Mutating a nanobody against ribosomal protein uS11m

The target is small ribosomal subunit protein uS11m from Prototheca wickerhamii: MLVKKSQISRKFIEKKSGIVHIQSTTNNTLITLTDLEGNTQFFVSAGTLGFKNSRKSTVYASGAAAEALASKAFNEGYRTIIVKIKGLGYGKKSAIRGLQKSNLVIKQIQEVTPIAHNGCRPPKKRRV

The starting binder is a nanobody: QVQLVETGGGLVQTGGSLRLSCKASGRTFILGAMGWFRQAPGKERDFVAKINLRDGSTTYADSVKGRFTISRDNASNMVYLLMNNLKPEDTAVYYCAADLPVVVPGRRPDDYDYWGQGTQVTVSS

Predicted starting complex, target first:
């Protein structure tokens, strides 16, 4: 009996909290789960899901990516998440909806304001 | 939220052929790969074959290369394992498994997210 599939192993699963980071650009949505200390546990990119390159496919891919990540998080013992959203891309709302369809409890959604790049003083990123 | 059901197991003579089927249901659009594993009595579960659902590429265990073929039908969410030239050592419970397309650093190759209940394949001499 493999420990990973054992019914006995289910008693050992600790309920975990994590942070889901949604980074949305014009061309892609990257979704990362970290623990509460910010250590990356796993991630998915909407671009890697193989949907056709179009605005509608990008929206669908972002939602599917979020659902896949949330399903993985649940399987790994996560139950509660905080969502942090960055960027102006088309996929962020779809990604949030994908997380909302999951079994994870969303405690908080933190969104960076849409105009933060006008007031930001880091060195200019190369715009693409 | 993904369920896998295997069919097609049974008793077959050495040298014979058998085709296993795996139907995936539920939110299958989120899957990245599907594959087959097997477990003989008293042994650990062994990898048999997998297919990447995004690009269709396939991978086989050395012990089954040239004899087994994995394939898929995306329209029906079916994955098949065609097993030719069967040998008594192929006797095992065969499991269908499915994986999410999530990058997990340090993940073991046999750490798939969803599993079927298995189907018995018995190859008689």
């Amino acid at each position: 009996m493999l420990v990973k599939k054992s019914q006995i192993s289910r008693k050992f699963i600790e309920k975990k909290s994590g942070i889901v980071h949604i980074q949305s650009t014009t061309n892609n949505t990257l979704i990362t789960l970290t623990d509460l200390e910010g250590n990356t546990q796993f991630f998915v990119s909407a671009g890697t899901l193989g949907f056709k390159n179009s605005r509608k496919s990008t929206v669908y891919a972002s939602g599917a990516a979020a659902e896949a990540l949330a399903s993985k998080a649940f399987n790994e013992g996560y139950r509660t998440i905080i969502v942090k959203i960055k960027g102006l891309g088309y996929g962020k709302k779809s990604a949030i909806r994908g997380l909302q369809k999951s079994n994870l409890v969303i405690k908080q959604i933190q969104e960076v304001t849409p105009i933060a790049h006008n007031g930001c003083r880091p060195p200019k990123k190369r715009r693409v | 939220q993904v369920q896998l059901v295997e069919t097609g197991g049974g008793l077959v003579q050495t040298g014979g052929s058998l085709r296993l089927s795996c139907k995936a249901s539920g939110r299958t659009f989120i899957l990245g790969a599907m594959g087959w594993f097997r477990q003989a009595p008293g042994k650990e579960r062994d990898f048999v074959a997998k297919i990447n659902l995004r690009d269709g590429s396939t991978t086989y265990a050395d012990s089954v290369k040239g004899r087994f073929t994995i394939s898929r039908d995306n329209a029906s969410n079916m994955v098949y394992l065609l097993m030719n030239n069967l040998k008594p050592e192929d006797t095992a419970v065969y499991y269908c498994a499915a994986d999410l397309p999530v990058v997990v650093p340090g993940r073991r190759p046999d750490d798939y997210d969803y599993w079927g209940q298995g189907t018995q394949v018995t190859v008689s001499s």

The site combines a target strand, Gln41 to Val44, with nearby helices. Phe42, Phe43, Leu49 and Ala68 offer nonpolar surface, while Glu67, Ser71, Lys72 and Asn75 offer polar groups. The binder meets it mainly through its CDR3 loop, helped by CDR1 and CDR2. Numbering is sequential along each chain and follows no antibody scheme.

All structures and binding effects here are computed predictions, not measurements. Each step mutates the parent, meaning the best design so far.

Step 1 makes R54K, L100V, V104I and R108T. In the parent, Arg54 rests on the target's Leu49, Leu100 on Ala68, Ser71 and Lys72, and Val104 on Phe42; Arg108 has no steady partner. The set likely makes a far looser binder. No reliable bound arrangement emerges, so the loss cannot be traced to any one mutation.

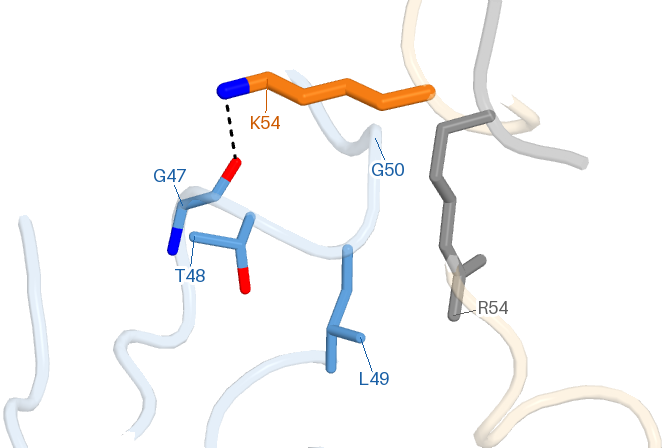
R54K beside target Thr48, Leu49 and Gly50, with the old side chain gray, the new one orange and target residues blue. The close-ups each come from a single predicted structure, whose polar contacts are dashed; some don't hold up in repeat predictions, and the text doesn't count them.

Step 2 makes F29H in CDR1, where Phe29 lies against the target's Ala64. The variant's affinity is estimated to be higher than the parent's. His29 touches and hydrogen-bonds to target Glu67, and binder Arg27 trades a like-charge encounter with target Lys101 for a hydrogen bond to its backbone. Histidine probably suits this acidic neighbor because its ring can donate a hydrogen bond. The variant becomes the parent.

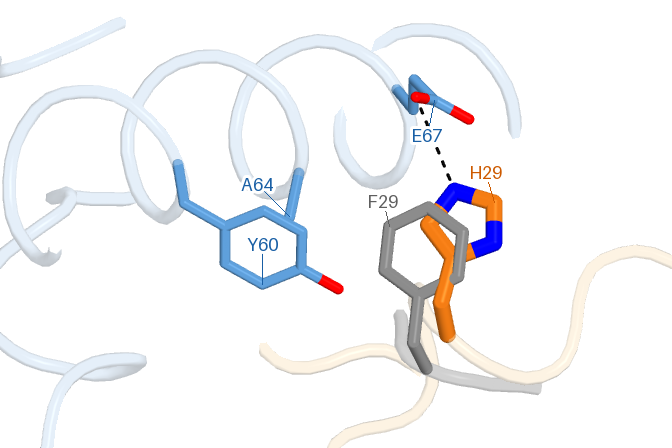
F29H beside target Tyr60, Ala64 and Glu67.

Step 3 makes P101Q in CDR3, replacing a proline that sits against the target's Leu49 and Ala68. Here the mutation sharply lowers predicted binding, and the binder can no longer be placed with confidence. Proline plausibly both fits this nonpolar patch and holds the loop in shape, jobs ill suited to a flexible, polar glutamine.

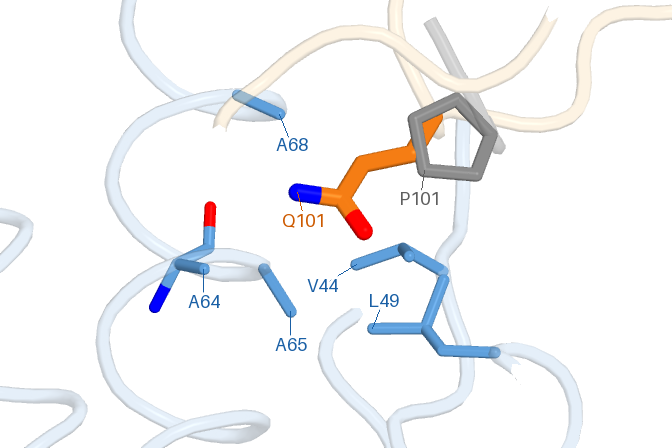
P101Q among target Val44, Leu49 and Ala68.

Step 4 makes V104R, at a CDR3 valine that touches the target's Phe42. For binding, the mutation is predicted to be harmful. Arg104 keeps that contact and forms a salt bridge with target Glu76, but it also approaches the positive Lys72, and binder Arg54 loses a hydrogen bond to the backbone of target Thr48. These costs may outweigh the new bridge.

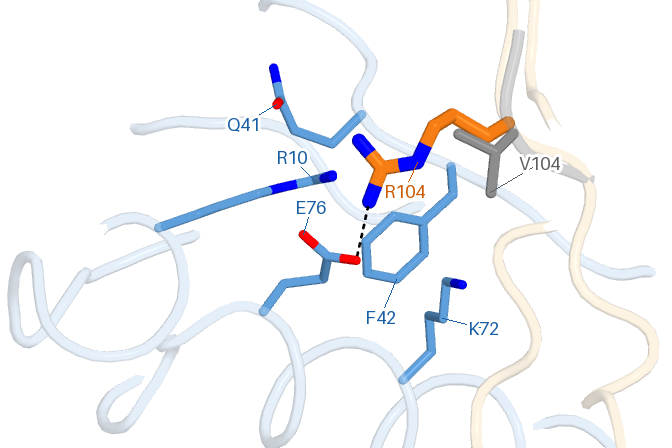
V104R near target Phe42, Lys72 and Glu76.

Step 5 combines D55E in CDR2 with L100H, R107Q and Y114M in CDR3. Asp55 has no lasting contact, and Leu100 lies on the target helix around Ala68. Arg107 pairs with target Glu76 close to Lys72, while Tyr114 grazes Ser71 and Asn75. The computed result is probably a large loss in affinity, with no dependable complex to inspect. A more polar residue at 100 or removal of the salt bridge could contribute.

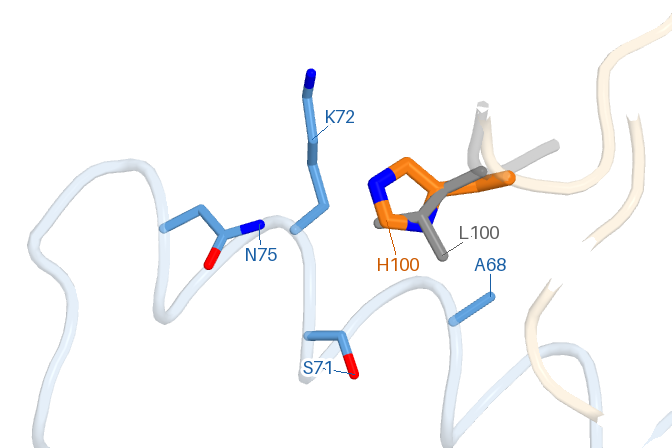
L100H, laid onto the parent's pose, near target Ala68, Ser71 and Lys72.

Step 6 makes V102F. This CDR3 valine nestles among the target's Phe42, Ala68 and Lys72. It would seem that the mutation leaves predicted affinity far lower. No convincing binding geometry remains, suggesting that the space between strand and helix fits valine too closely to admit an aromatic ring.

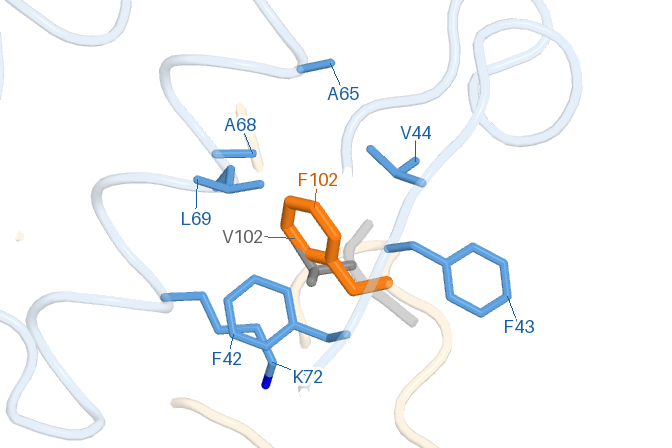
V102F among target Phe42, Val44, Ala68 and Lys72.

Step 7 makes R27Q, N52R, V103I and D113E. In CDR1, Arg27 forms a salt bridge with target Glu67 and bonds to the backbone of target Lys101; Asn52 in CDR2 has no steady partner. In CDR3, Val103 lies against target Phe43, their backbones hydrogen-bonded, and Asp113 pairs with Lys72. Together the mutations likely make a tighter binder, by prediction, and all are carried forward.

Ile103 keeps both interactions with Phe43. The longer Glu113 retains the salt bridge and adds a hydrogen bond to target Asn75, which binder Gln1 now bonds to as well. Gln27 only brushes the helix, Arg52 makes no lasting contact, and Leu100 leaves target Ser71. The bonds to Asn75 may explain the gain, but no mutation can be credited alone.

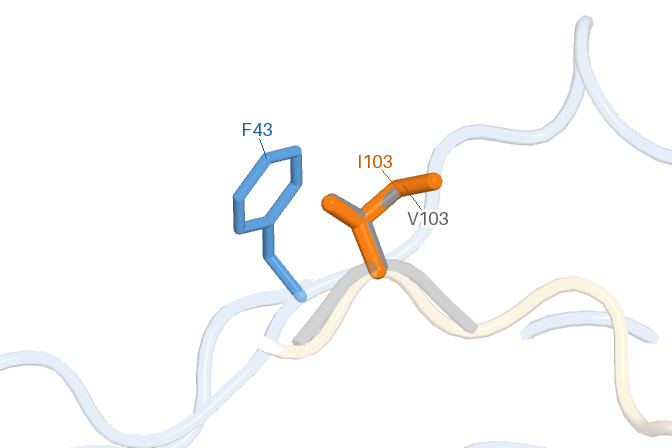
V103I beside target Phe43.

Step 8 makes R54L, L100K, P101D and V102A. Arg54 now rests on the target's Leu49 and Gly50, while binder residues 100 to 102 together cover Phe42, Val44, Leu49, Ala68 and Lys72. Affinity is estimated to be far below the parent's, and the binder's placement is uncertain. Burying new charges on a largely nonpolar surface is probably costly, and alanine may leave a gap.

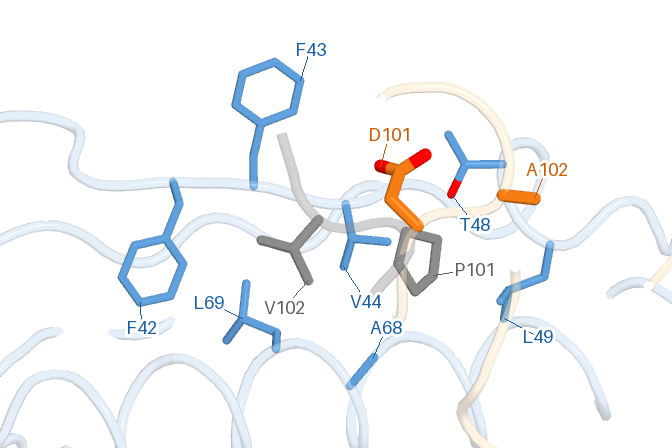
P101D and V102A, laid onto the parent's pose, near target Phe42, Val44, Leu49 and Ala68.

Step 9 makes R54E, P101S, V102T and I103V. Arg54 and Pro101 share the target's Leu49, Pro101 and Val102 share Ala68, and Ile103 lies along Phe43. Here the set greatly lowers modelled binding, leaving no trustworthy complex. Earlier parents carry Val103, so suspicion falls more on the charge reversal at 54 and the hydroxyl groups brought to the nonpolar patch.

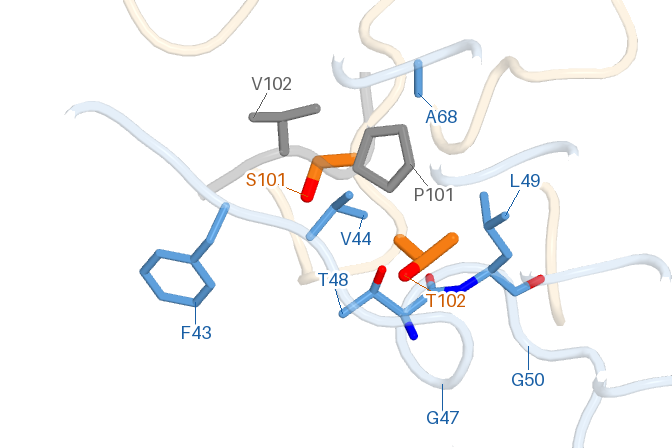
P101S and V102T, laid onto the parent's pose, near target Val44, Leu49 and Ala68.

Step 10 makes H29Y, I30L, V104F and Y114V. His29 and Tyr114 hydrogen-bond to the target's Glu67 and Ser71, respectively; Ile30 touches Glu67 and Ala68, and Val104 touches Phe42. For binding, the combination is predicted to be very harmful. The new contacts are unresolved, though valine cannot make tyrosine's side-chain hydrogen bond, and added bulk at 29 or 104 may fit poorly.

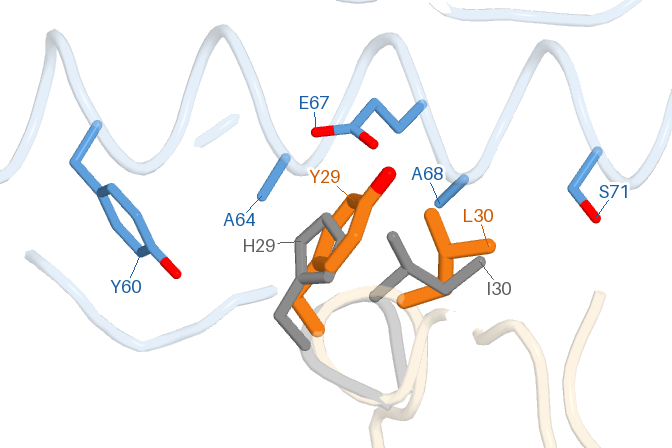
H29Y and I30L, laid onto the parent's pose, near target Ala64, Glu67 and Ala68.

Step 11 makes I30E, L100I, V104P and Y114G. Ile30 and Leu100 both meet the target's Ala68, Val104 meets Phe42, and Tyr114 bonds to Ser71. The prediction points to a large loss in affinity, without a clear bound structure. Glu30 might repel target Glu67, and proline and glycine might reshape CDR3, but these effects cannot be separated.

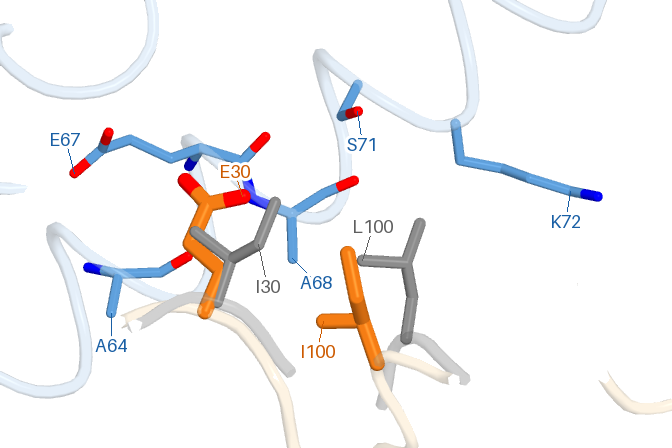
I30E and L100I, laid onto the parent's pose, near target Glu67, Ala68 and Lys72.

Step 12 makes Q27R, H29F, R54L and P101V. Gln27 skims the target helix, His29 bonds to its Glu67, Arg54 touches Leu49 and Gly50, and Pro101 touches Val44, Leu49 and Ala68. These mutations appear to leave computed affinity far lower, with no credible placement. The first two restore starting residues, giving up histidine's hydrogen bond. Valine is nonpolar but lacks proline's backbone constraint, which may also matter.

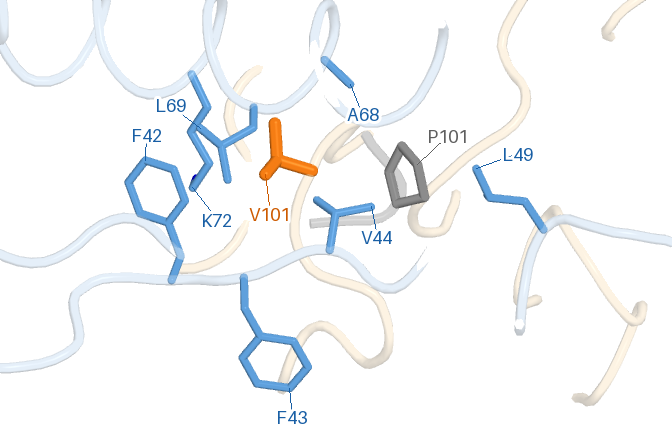
P101V among target Val44, Leu49 and Ala68.

Step 13 makes Q27T, L100F, P101L and I103P. Gln27 is peripheral, Leu100 and Pro101 meet the target's Ala68, and Ile103 pairs its backbone with Phe43. The variant is expected to be a far looser binder than the parent, and its contacts cannot be assigned. Larger residues at 100 and 101 may crowd the site, and proline, lacking an amide hydrogen, may disrupt the backbone pairing.

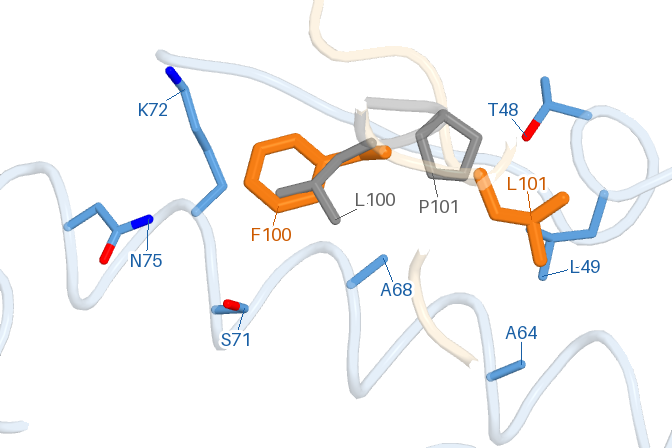
P101L and L100F, laid onto the parent's pose, near target Leu49, Ala68 and Lys72.

Step 14 makes V104I alone, adding a carbon to the side chain on the target's Phe42. Its affinity is estimated to be lower than the parent's. Ile104 keeps Phe42 and also reaches target Lys72, so the contacts do not readily explain the loss. Taken with V104R, the result suggests a preference for valine's compact shape.

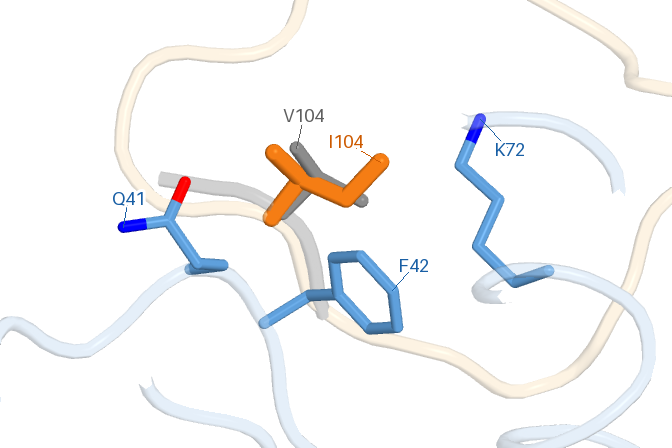
V104I beside target Gln41, Phe42 and Lys72.

Step 15 makes P105V, at a CDR3 proline in only glancing contact with the target's Gln41 and Phe42. Here the mutation sharply lowers predicted binding, and no reliable complex emerges. So light a contact hardly accounts for this; the proline more likely shapes the loop that presents residues 100 to 104.

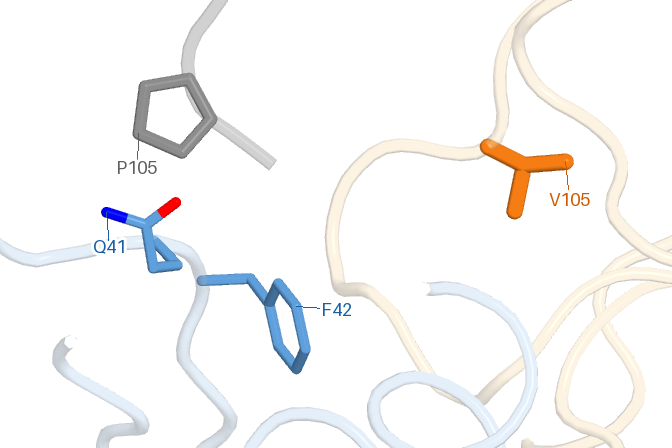
P105V, laid onto the parent's pose, beside target Gln41 and Phe42.

The best design overall comes from step 7 and carries R27Q, F29H, N52R, V103I and D113E: QVQLVETGGGLVQTGGSLRLSCKASGQTHILGAMGWFRQAPGKERDFVAKIRLRDGSTTYADSVKGRFTISRDNASNMVYLLMNNLKPEDTAVYYCAADLPVIVPGRRPDDYEYWGQGTQVTVSS

It is predicted to bind far better than the starting nanobody, although confidence in its modelled interface is only moderate.

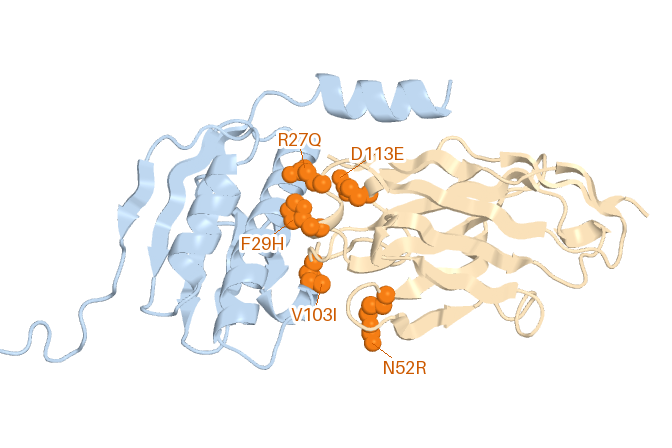
The final complex, with the target pale blue, the binder pale orange and side chains that differ from the start as orange spheres.

Against this target, the predictions favor a closely fitted nonpolar stretch of CDR3. Binder Leu100, Pro101 and Val102 cover the patch around the target's Ala68, Ile103 pairs its backbone with Phe43, and a compact Val104 sits on Phe42, with Pro105 probably supporting the loop. Binder Ile30 and Arg54 extend the contact to the target's Glu67 and Gly50. Along the helix, the predictions favor polar partners: His29 for the target's Glu67, Glu113 for Lys72 and Asn75, and Tyr114 for Ser71. They disfavor replacing either proline or enlarging Val102 or Val104. Charged or polar residues at 100 and 102 also look best avoided, though that evidence comes only from combined mutations.